Target, a NIL domain-containing protein from Verrucomicrobiae: MAVKKKTTKKAKKTKPAIKPKSPARAATKERKAARLWLMFPQRLITKPVVWELSKKFPVITNVRQASVTGEIGLVCLELEGLTKDVKKAVSWLERRGVSVEPVEINVIGS
Starting binder, a minibinder of 83 residues: QSLIELAQALAYHLLAAQYRQAGGLPSKASANLTFDPATNTITIDLDFSGGMSDKEFDKQMKNMRKQLKEIEKIKKEAEKLAN

The site on the target combines residues from helices (Q42, I45, V50, W51, K55), from strands (I60 through V68, and V75) and from the loops beside them (T46, K47, P48, V59, T69, G70). Much of it is apolar, with polar residues and exposed backbone among the valines. The binder meets it with helix 1 and strand 2. The structures here are computed, and each verdict reports how a prediction model sees the interface, not a laboratory measurement. Each step applies one mutation to the working design, which is the best version so far.

Q: Step 1 makes A7E in helix 1 of the binder, replacing a very small apolar side chain with a longer, negatively charged one. What is the predicted effect?

A: A7E is predicted to be strongly damaging, so the working design keeps A7. The original alanine only grazes the target's V68. E7 packs against V68 and its side chain hydrogen-bonds to that residue's backbone, so contact increases while the verdict falls. The likely problem is bulk where there is little room, with the charge perhaps adding to it.

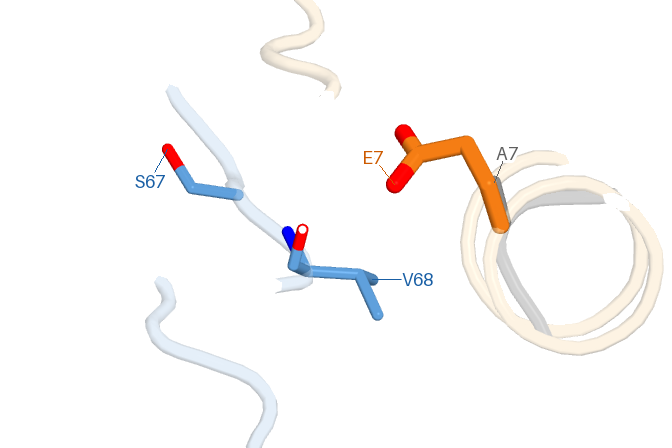
A7E beside the target's S67 and V68, with the old side chain in gray, the new one in orange and target residues in blue. Only one of the repeated predictions is pictured each time, with dashes for its possible hydrogen bonds; the description keeps to bonds found in a majority of the models.

Q: Step 2 turns to strand 2 of the binder with I42N, an apolar side chain exchanged for a polar one. How does the design fare?

A: The mutation is predicted to be deleterious, and I42 stays. In the working design, the backbone of I42 hydrogen-bonds to the backbone of the target's V68. N42 loses that bond and makes only slight contact with V68, T69 and G70. Nearby, I44 loses its contacts with A66 and T43 its packing on Q65, while Q18 gains contacts with N62 and V63. A polar side chain probably suits this largely apolar stretch poorly, and the new Q18 contacts do not make up for the losses.

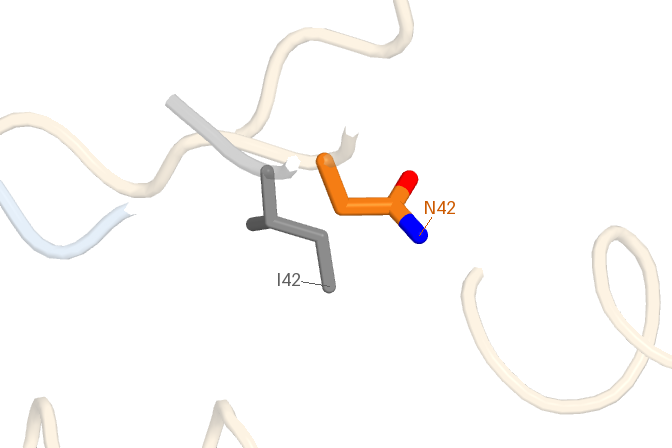
I42N, with the old binder laid onto the new pose and no target residue close enough to be drawn.

Q: In step 3, L14Y places a larger aromatic side chain, with a hydroxyl group, in the middle of helix 1. Does the model favor it?

A: No: L14Y is predicted to be highly deleterious, and the working design retains L14. The leucine packs on the target's V50 and V63. Y14 keeps both and adds A66 and V75, but its neighbors pay: L10 loses V75, and A17 loses V50 and W51. The larger ring probably crowds a space that leucine fills well.

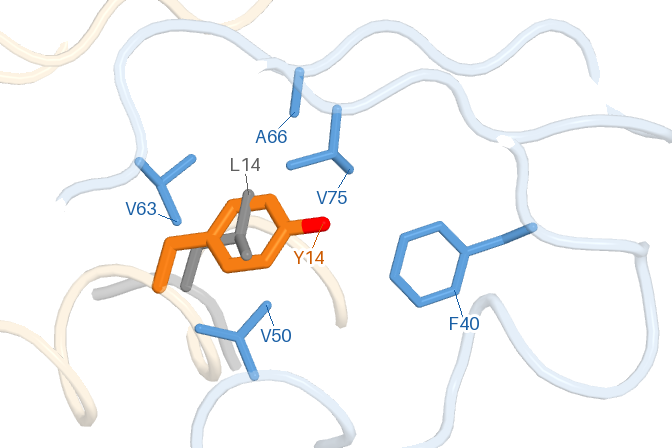
L14Y among the target's F40, V50, V63, A66 and V75.

Q: Step 4 is I44P, which puts a proline in the middle of strand 2. What should a reader expect?

A: The prediction is severe damage, and I44 is kept. I44 packs on the target's A66 and is joined to it by a backbone-to-backbone hydrogen bond. With P44, the model cannot settle on a placement it trusts, so there are no new contacts to interpret. Proline lacks the backbone hydrogen that other residues carry, which probably makes it a poor fit for a strand that pairs with the target.

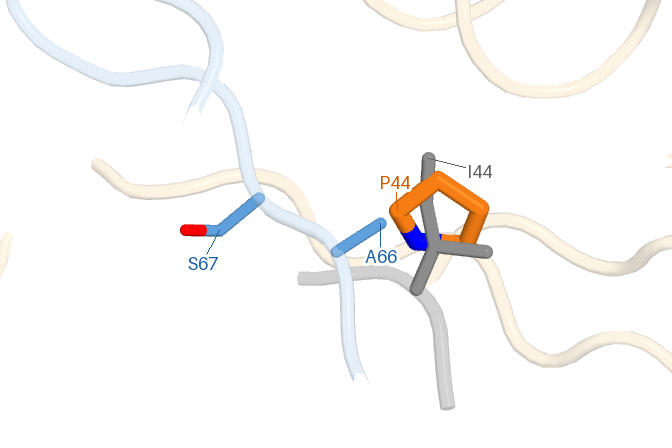
I44P near the target's A66 and S67.

Q: Step 5 makes L46A near the end of strand 2, cutting a medium-sized apolar side chain down to a methyl group. What follows?

A: Little changes: L46A is predicted to be neutral, and L46 stays in the working design. The leucine packs on the target's V63, and its backbone hydrogen-bonds to the backbone of R64. A46 still packs on V63 but no longer shows the bond to R64. The remaining apolar contact may be enough to hold the prediction level.

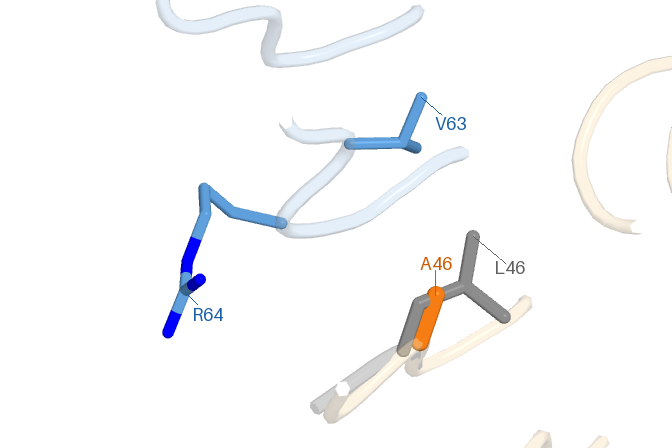
L46A beside the target's V63 and R64.

Q: Step 6 returns to the same position with L46F, which swaps the leucine for a larger, aromatic side chain. Is this any different?

A: Yes, L46F is predicted to be beneficial, and F46 enters the working design. The backbone bond to the target's R64 remains, and packing grows from V63 alone to V63, R64 and Q65. Q18, in helix 1, also gains hydrogen bonds to T61 and packing on V63. A broad aromatic ring probably covers more of the target here than leucine can.

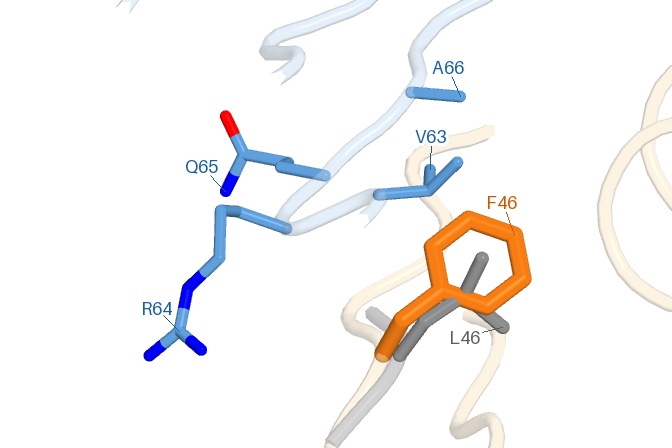
L46F with the target's V63, R64, Q65 and A66.

Q: Step 7 keeps F46 and adds S27G in a binder loop, removing a small polar side chain altogether. What does the model make of it?

A: S27G is predicted to be advantageous, and G27 joins F46 in the working design. Neither the serine nor the glycine has a lasting contact with the target, so the interface does not explain the gain. The cause may lie within the binder itself, but the contacts cannot show that.

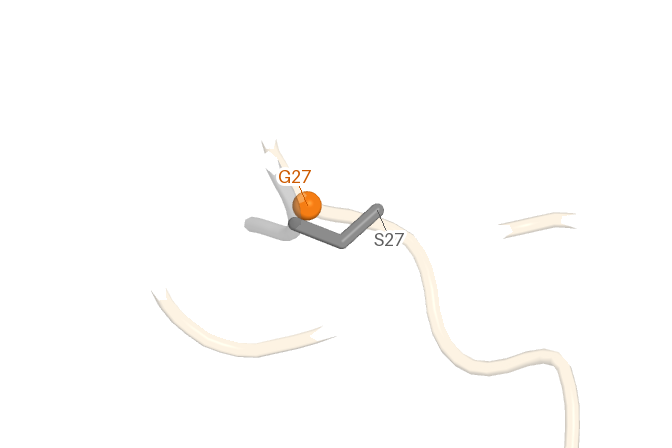
S27G in its loop, with no target residue close enough to be drawn.

Q: Step 8 revisits position 42 with I42M, one apolar side chain for another of similar size but without the branch. Is it an even exchange?

A: Not according to the model, which predicts I42M to be damaging; I42 remains. M42 keeps the backbone-to-backbone hydrogen bond with the target's V68. Around it, T41 gains a hydrogen bond to T69 while L3 loses its packing there. These small shifts do not clearly account for the decline. Together with I42N, the result shows only that neither replacement matches isoleucine.

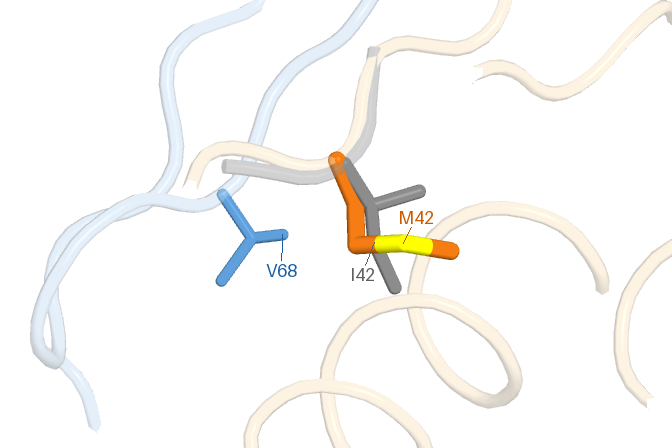
I42M beside the target's V68.

Q: Step 9 trims helix 1 with L10A, leaving a much smaller apolar side chain. How much does that matter?

A: Hardly at all, since L10A is predicted to be tolerated, though it brings no gain and L10 stays. The leucine packs on the target's I45, V68 and V75. A10 only skims I45 and V68, and L14 loses V75 as well, while T43 gains a hydrogen bond to S67. The apolar residues around position 10 probably cover much of what the leucine gives up.

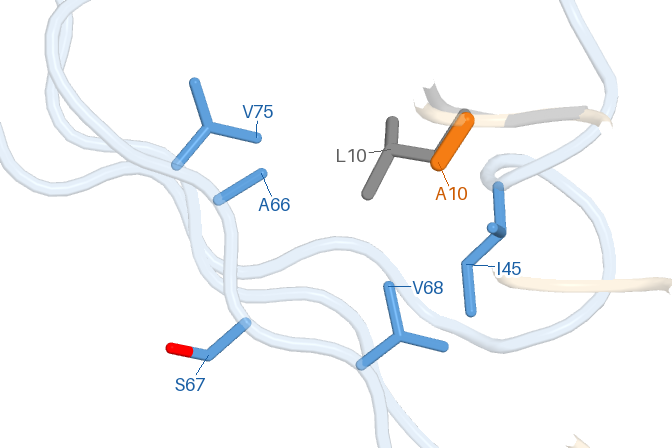
L10A near the target's I45, A66, S67, V68 and V75.

Q: Step 10 makes A7S, adding just a hydroxyl group to the alanine at position 7. What is the verdict?

A: A7S is predicted to be neutral, and A7 is retained. Both side chains come only lightly into contact with the target's V68. Serine is nearly as small as alanine, which probably explains why so little changes, and why a touch of polarity does no harm.

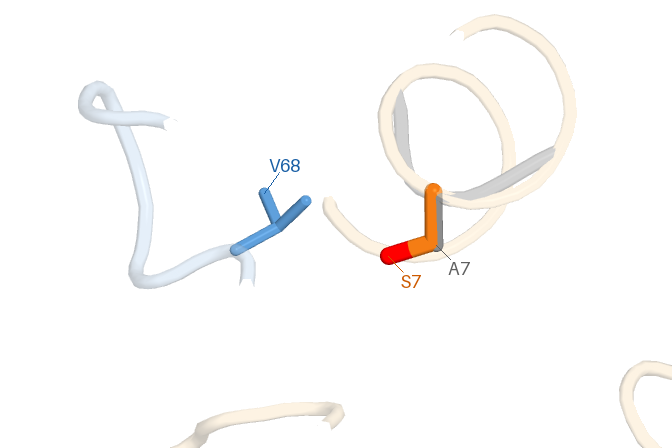
A7S beside the target's V68.

Q: In step 11, L6R gives helix 1 a long, positively charged side chain in place of an apolar one. Can the site accept it?

A: It appears so: L6R is predicted to be tolerated, without improving on L6, which stays. L6 packs on the target's I45 and V68. R6 keeps I45, gives up V68, packs on G70 and hydrogen-bonds through its side chain to the G70 backbone. Its length probably lets the charged end reach a polar partner, balancing the lost apolar contact.

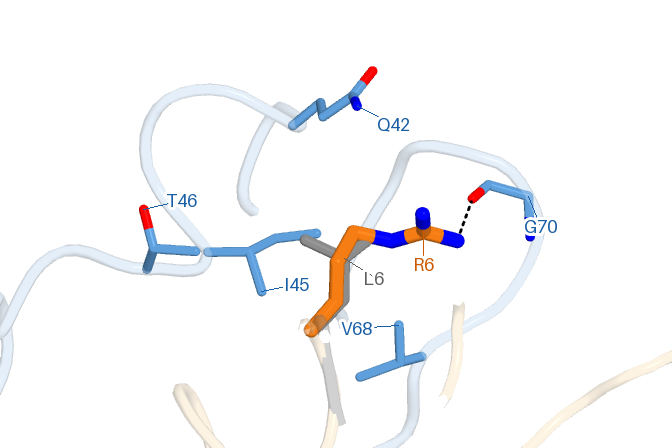
L6R among the target's Q42, I45, T46, V68 and G70.

Q: Step 12 is N40H, at the start of strand 2, exchanging a polar side chain for a larger aromatic one that is still polar. What happens?

A: The model calls N40H neutral, and the working design keeps N40. Before and after, this residue makes only faint contact with the target's V68 and T69. With so little touching the target, the identity of the side chain probably counts for little.

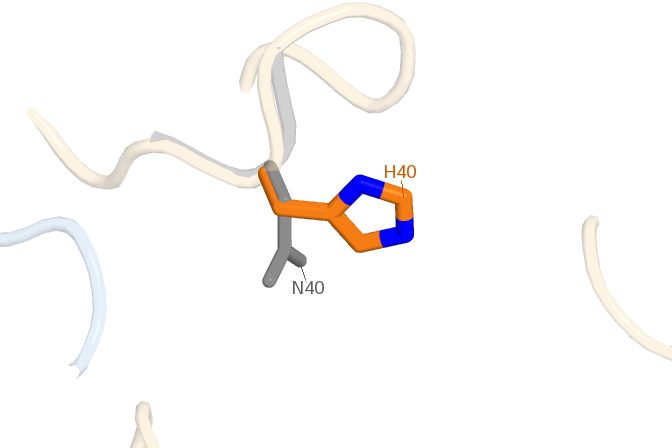
N40H, with no target residue close enough to be drawn.

Q: Step 13 makes H13Q in helix 1, replacing an aromatic polar side chain with a flexible, uncharged polar one. Does it hold up?

A: H13Q is predicted to be tolerated, with no advantage, so H13 stays. The histidine side chain hydrogen-bonds to the backbone of the target's T46 and packs on T46, K47 and P48. Q13 keeps K47 and P48, loses T46, and is modeled with hydrogen bonds to the backbone of L44, I45, K47, V49 and V50. Either polar side chain can probably use the exposed backbone here.

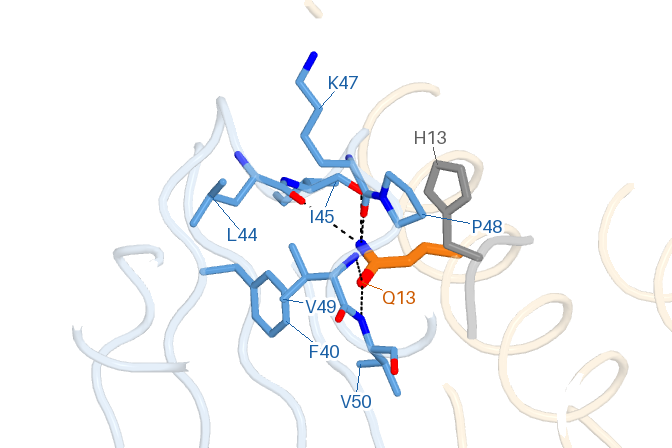
H13Q with the target's F40, L44, I45, K47, P48, V49 and V50.

Q: Step 14 is L3F, a larger aromatic side chain near the start of helix 1. Does the extra size pay off?

A: No, L3F is predicted to be deleterious, and L3 is kept. L3 packs on the target's V68 and T69. F3 holds both and adds G70, and A7 now packs on V68, but L6 loses its own packing there. The larger ring probably disturbs its neighbors more than the added contact is worth.

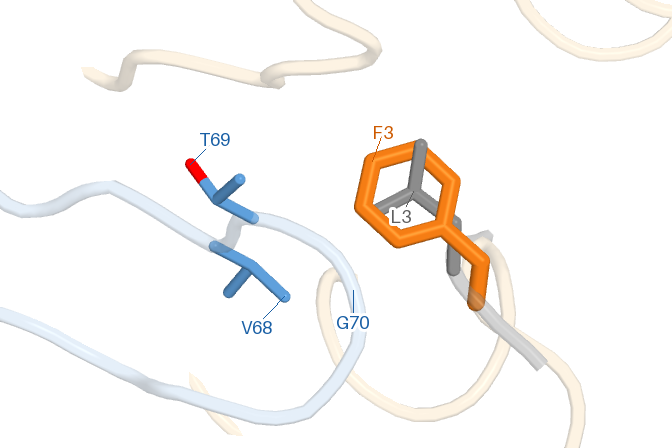
L3F beside the target's V68, T69 and G70.

Q: Step 15 makes R20M in helix 1, replacing a positive charge with an apolar side chain. What changes?

A: Nothing of note: R20M is predicted to be neutral, and R20 remains. Arginine and methionine both pack on the target's W51. Both are long enough to lie against that large aromatic residue, which is probably why the charge is not missed.

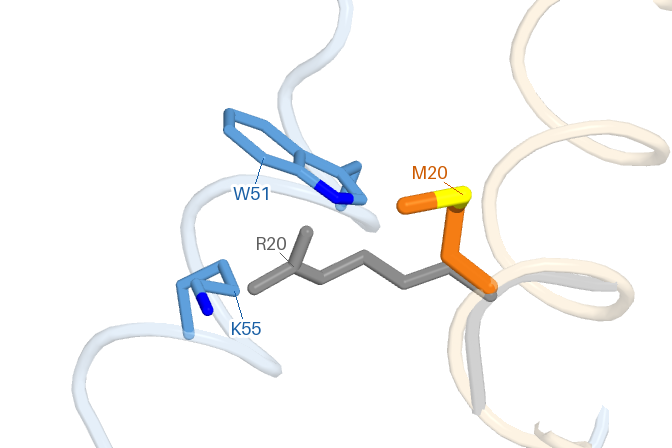
R20M near the target's W51 and K55.

Q: Step 16 tries position 7 once more with A7L, this time a larger side chain with no charge. How does it compare?

A: A7L is predicted to be damaging, so alanine holds its place. L7 packs on the target's V68, where A7 made only light contact. As with A7E, more contact comes with a poorer verdict. Because leucine carries no charge, size is the likelier common fault.

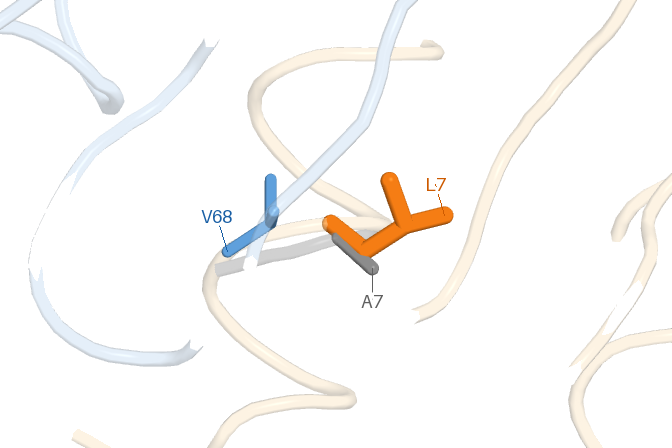
A7L beside the target's V68.

Q: Step 17 makes L10V, a milder trim than L10A at the same place in helix 1. Does the model register it?

A: Barely, as L10V is predicted to be neutral, and L10 stays. V10 keeps the target's I45 and V68 but loses V75. L6 also loses I45, and H13 loses its packing on T46 and K47, while T43 gains a hydrogen bond to S67. Since alanine is tolerated here too, full leucine size is probably not essential.

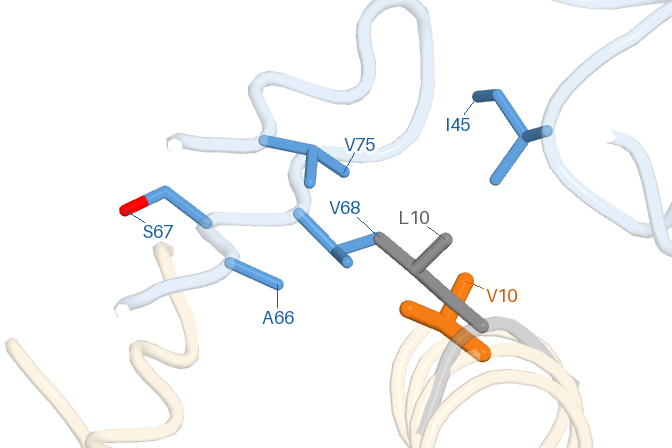
L10V with the target's I45, A66, S67, V68 and V75.

Q: Step 18 is R20E, which reverses the charge at position 20. Is the sign of the charge important?

A: Apparently not, because R20E is predicted to be tolerated, and the working design still carries R20. E20 packs on the target's W51 just as arginine does. With positive, negative and uncharged side chains all rated alike, contact with W51 probably matters more here than charge.

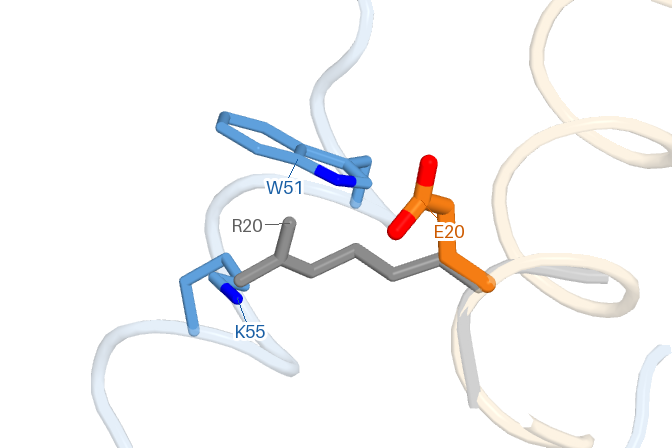
R20E near the target's W51 and K55.

Q: Step 19 makes A9E, placing a longer, negatively charged side chain in helix 1 where a small apolar one stands. Does it repeat the pattern of A7E?

A: It does not: A9E is predicted to be neutral, and A9 is retained. Both alanine and glutamate pack on the target's T46. That residue is itself polar, so a charged neighbor is probably easier to accept here than beside V68.

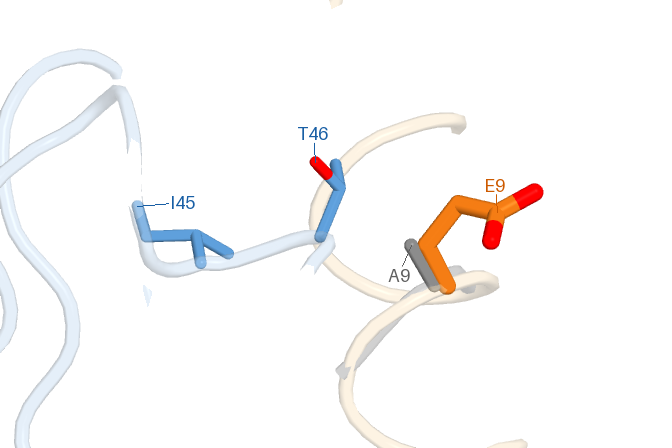
A9E beside the target's I45 and T46.

Q: Which design stands as the best, and how far has it come?

A: It is the starting binder with L46F + S27G, and it is predicted to be greatly improved over the start. Each mutation is judged beneficial when it is added.

Final binder: QSLIELAQALAYHLLAAQYRQAGGLPGKASANLTFDPATNTITIDFDFSGGMSDKEFDKQMKNMRKQLKEIEKIKKEAEKLAN

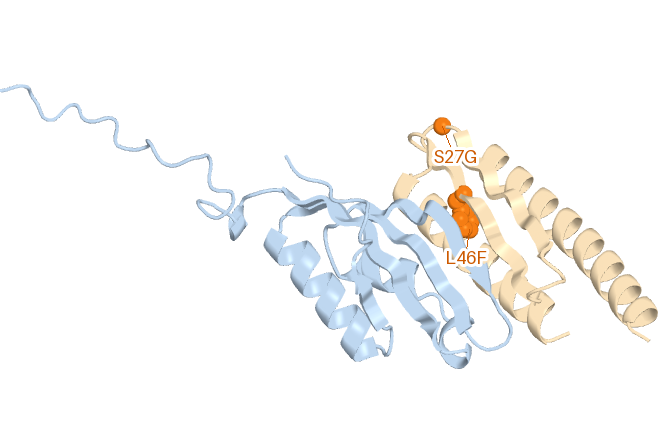
The whole final complex, with the target in pale blue, the binder in pale orange and the side chains that differ from the start as orange spheres.

Q: What, then, does this target want from a binder?

A: The predictions favor a strand that pairs with the target's V63 to V68 stretch and a helix that lays apolar side chains over its valines. In the strand, I42 does better than asparagine or methionine, and position 44 should not be proline. Position 46 rewards a large aromatic: phenylalanine improves on leucine, while alanine merely equals it.

In the helix, size has to match the place. Position 7 wants a very small side chain, alanine or serine, since both glutamate and leucine are marked down. Leucine is preferred to phenylalanine at position 3 and to tyrosine at position 14, so added contact is no guarantee of a better design. Positions 6, 9, 10, 13, 20 and 40 are more forgiving of the changes tried, including charged side chains at 6, 9 and 20. Glycine is favored over serine at position 27, for reasons the interface does not reveal. Whether any of these designs binds in reality remains unknown.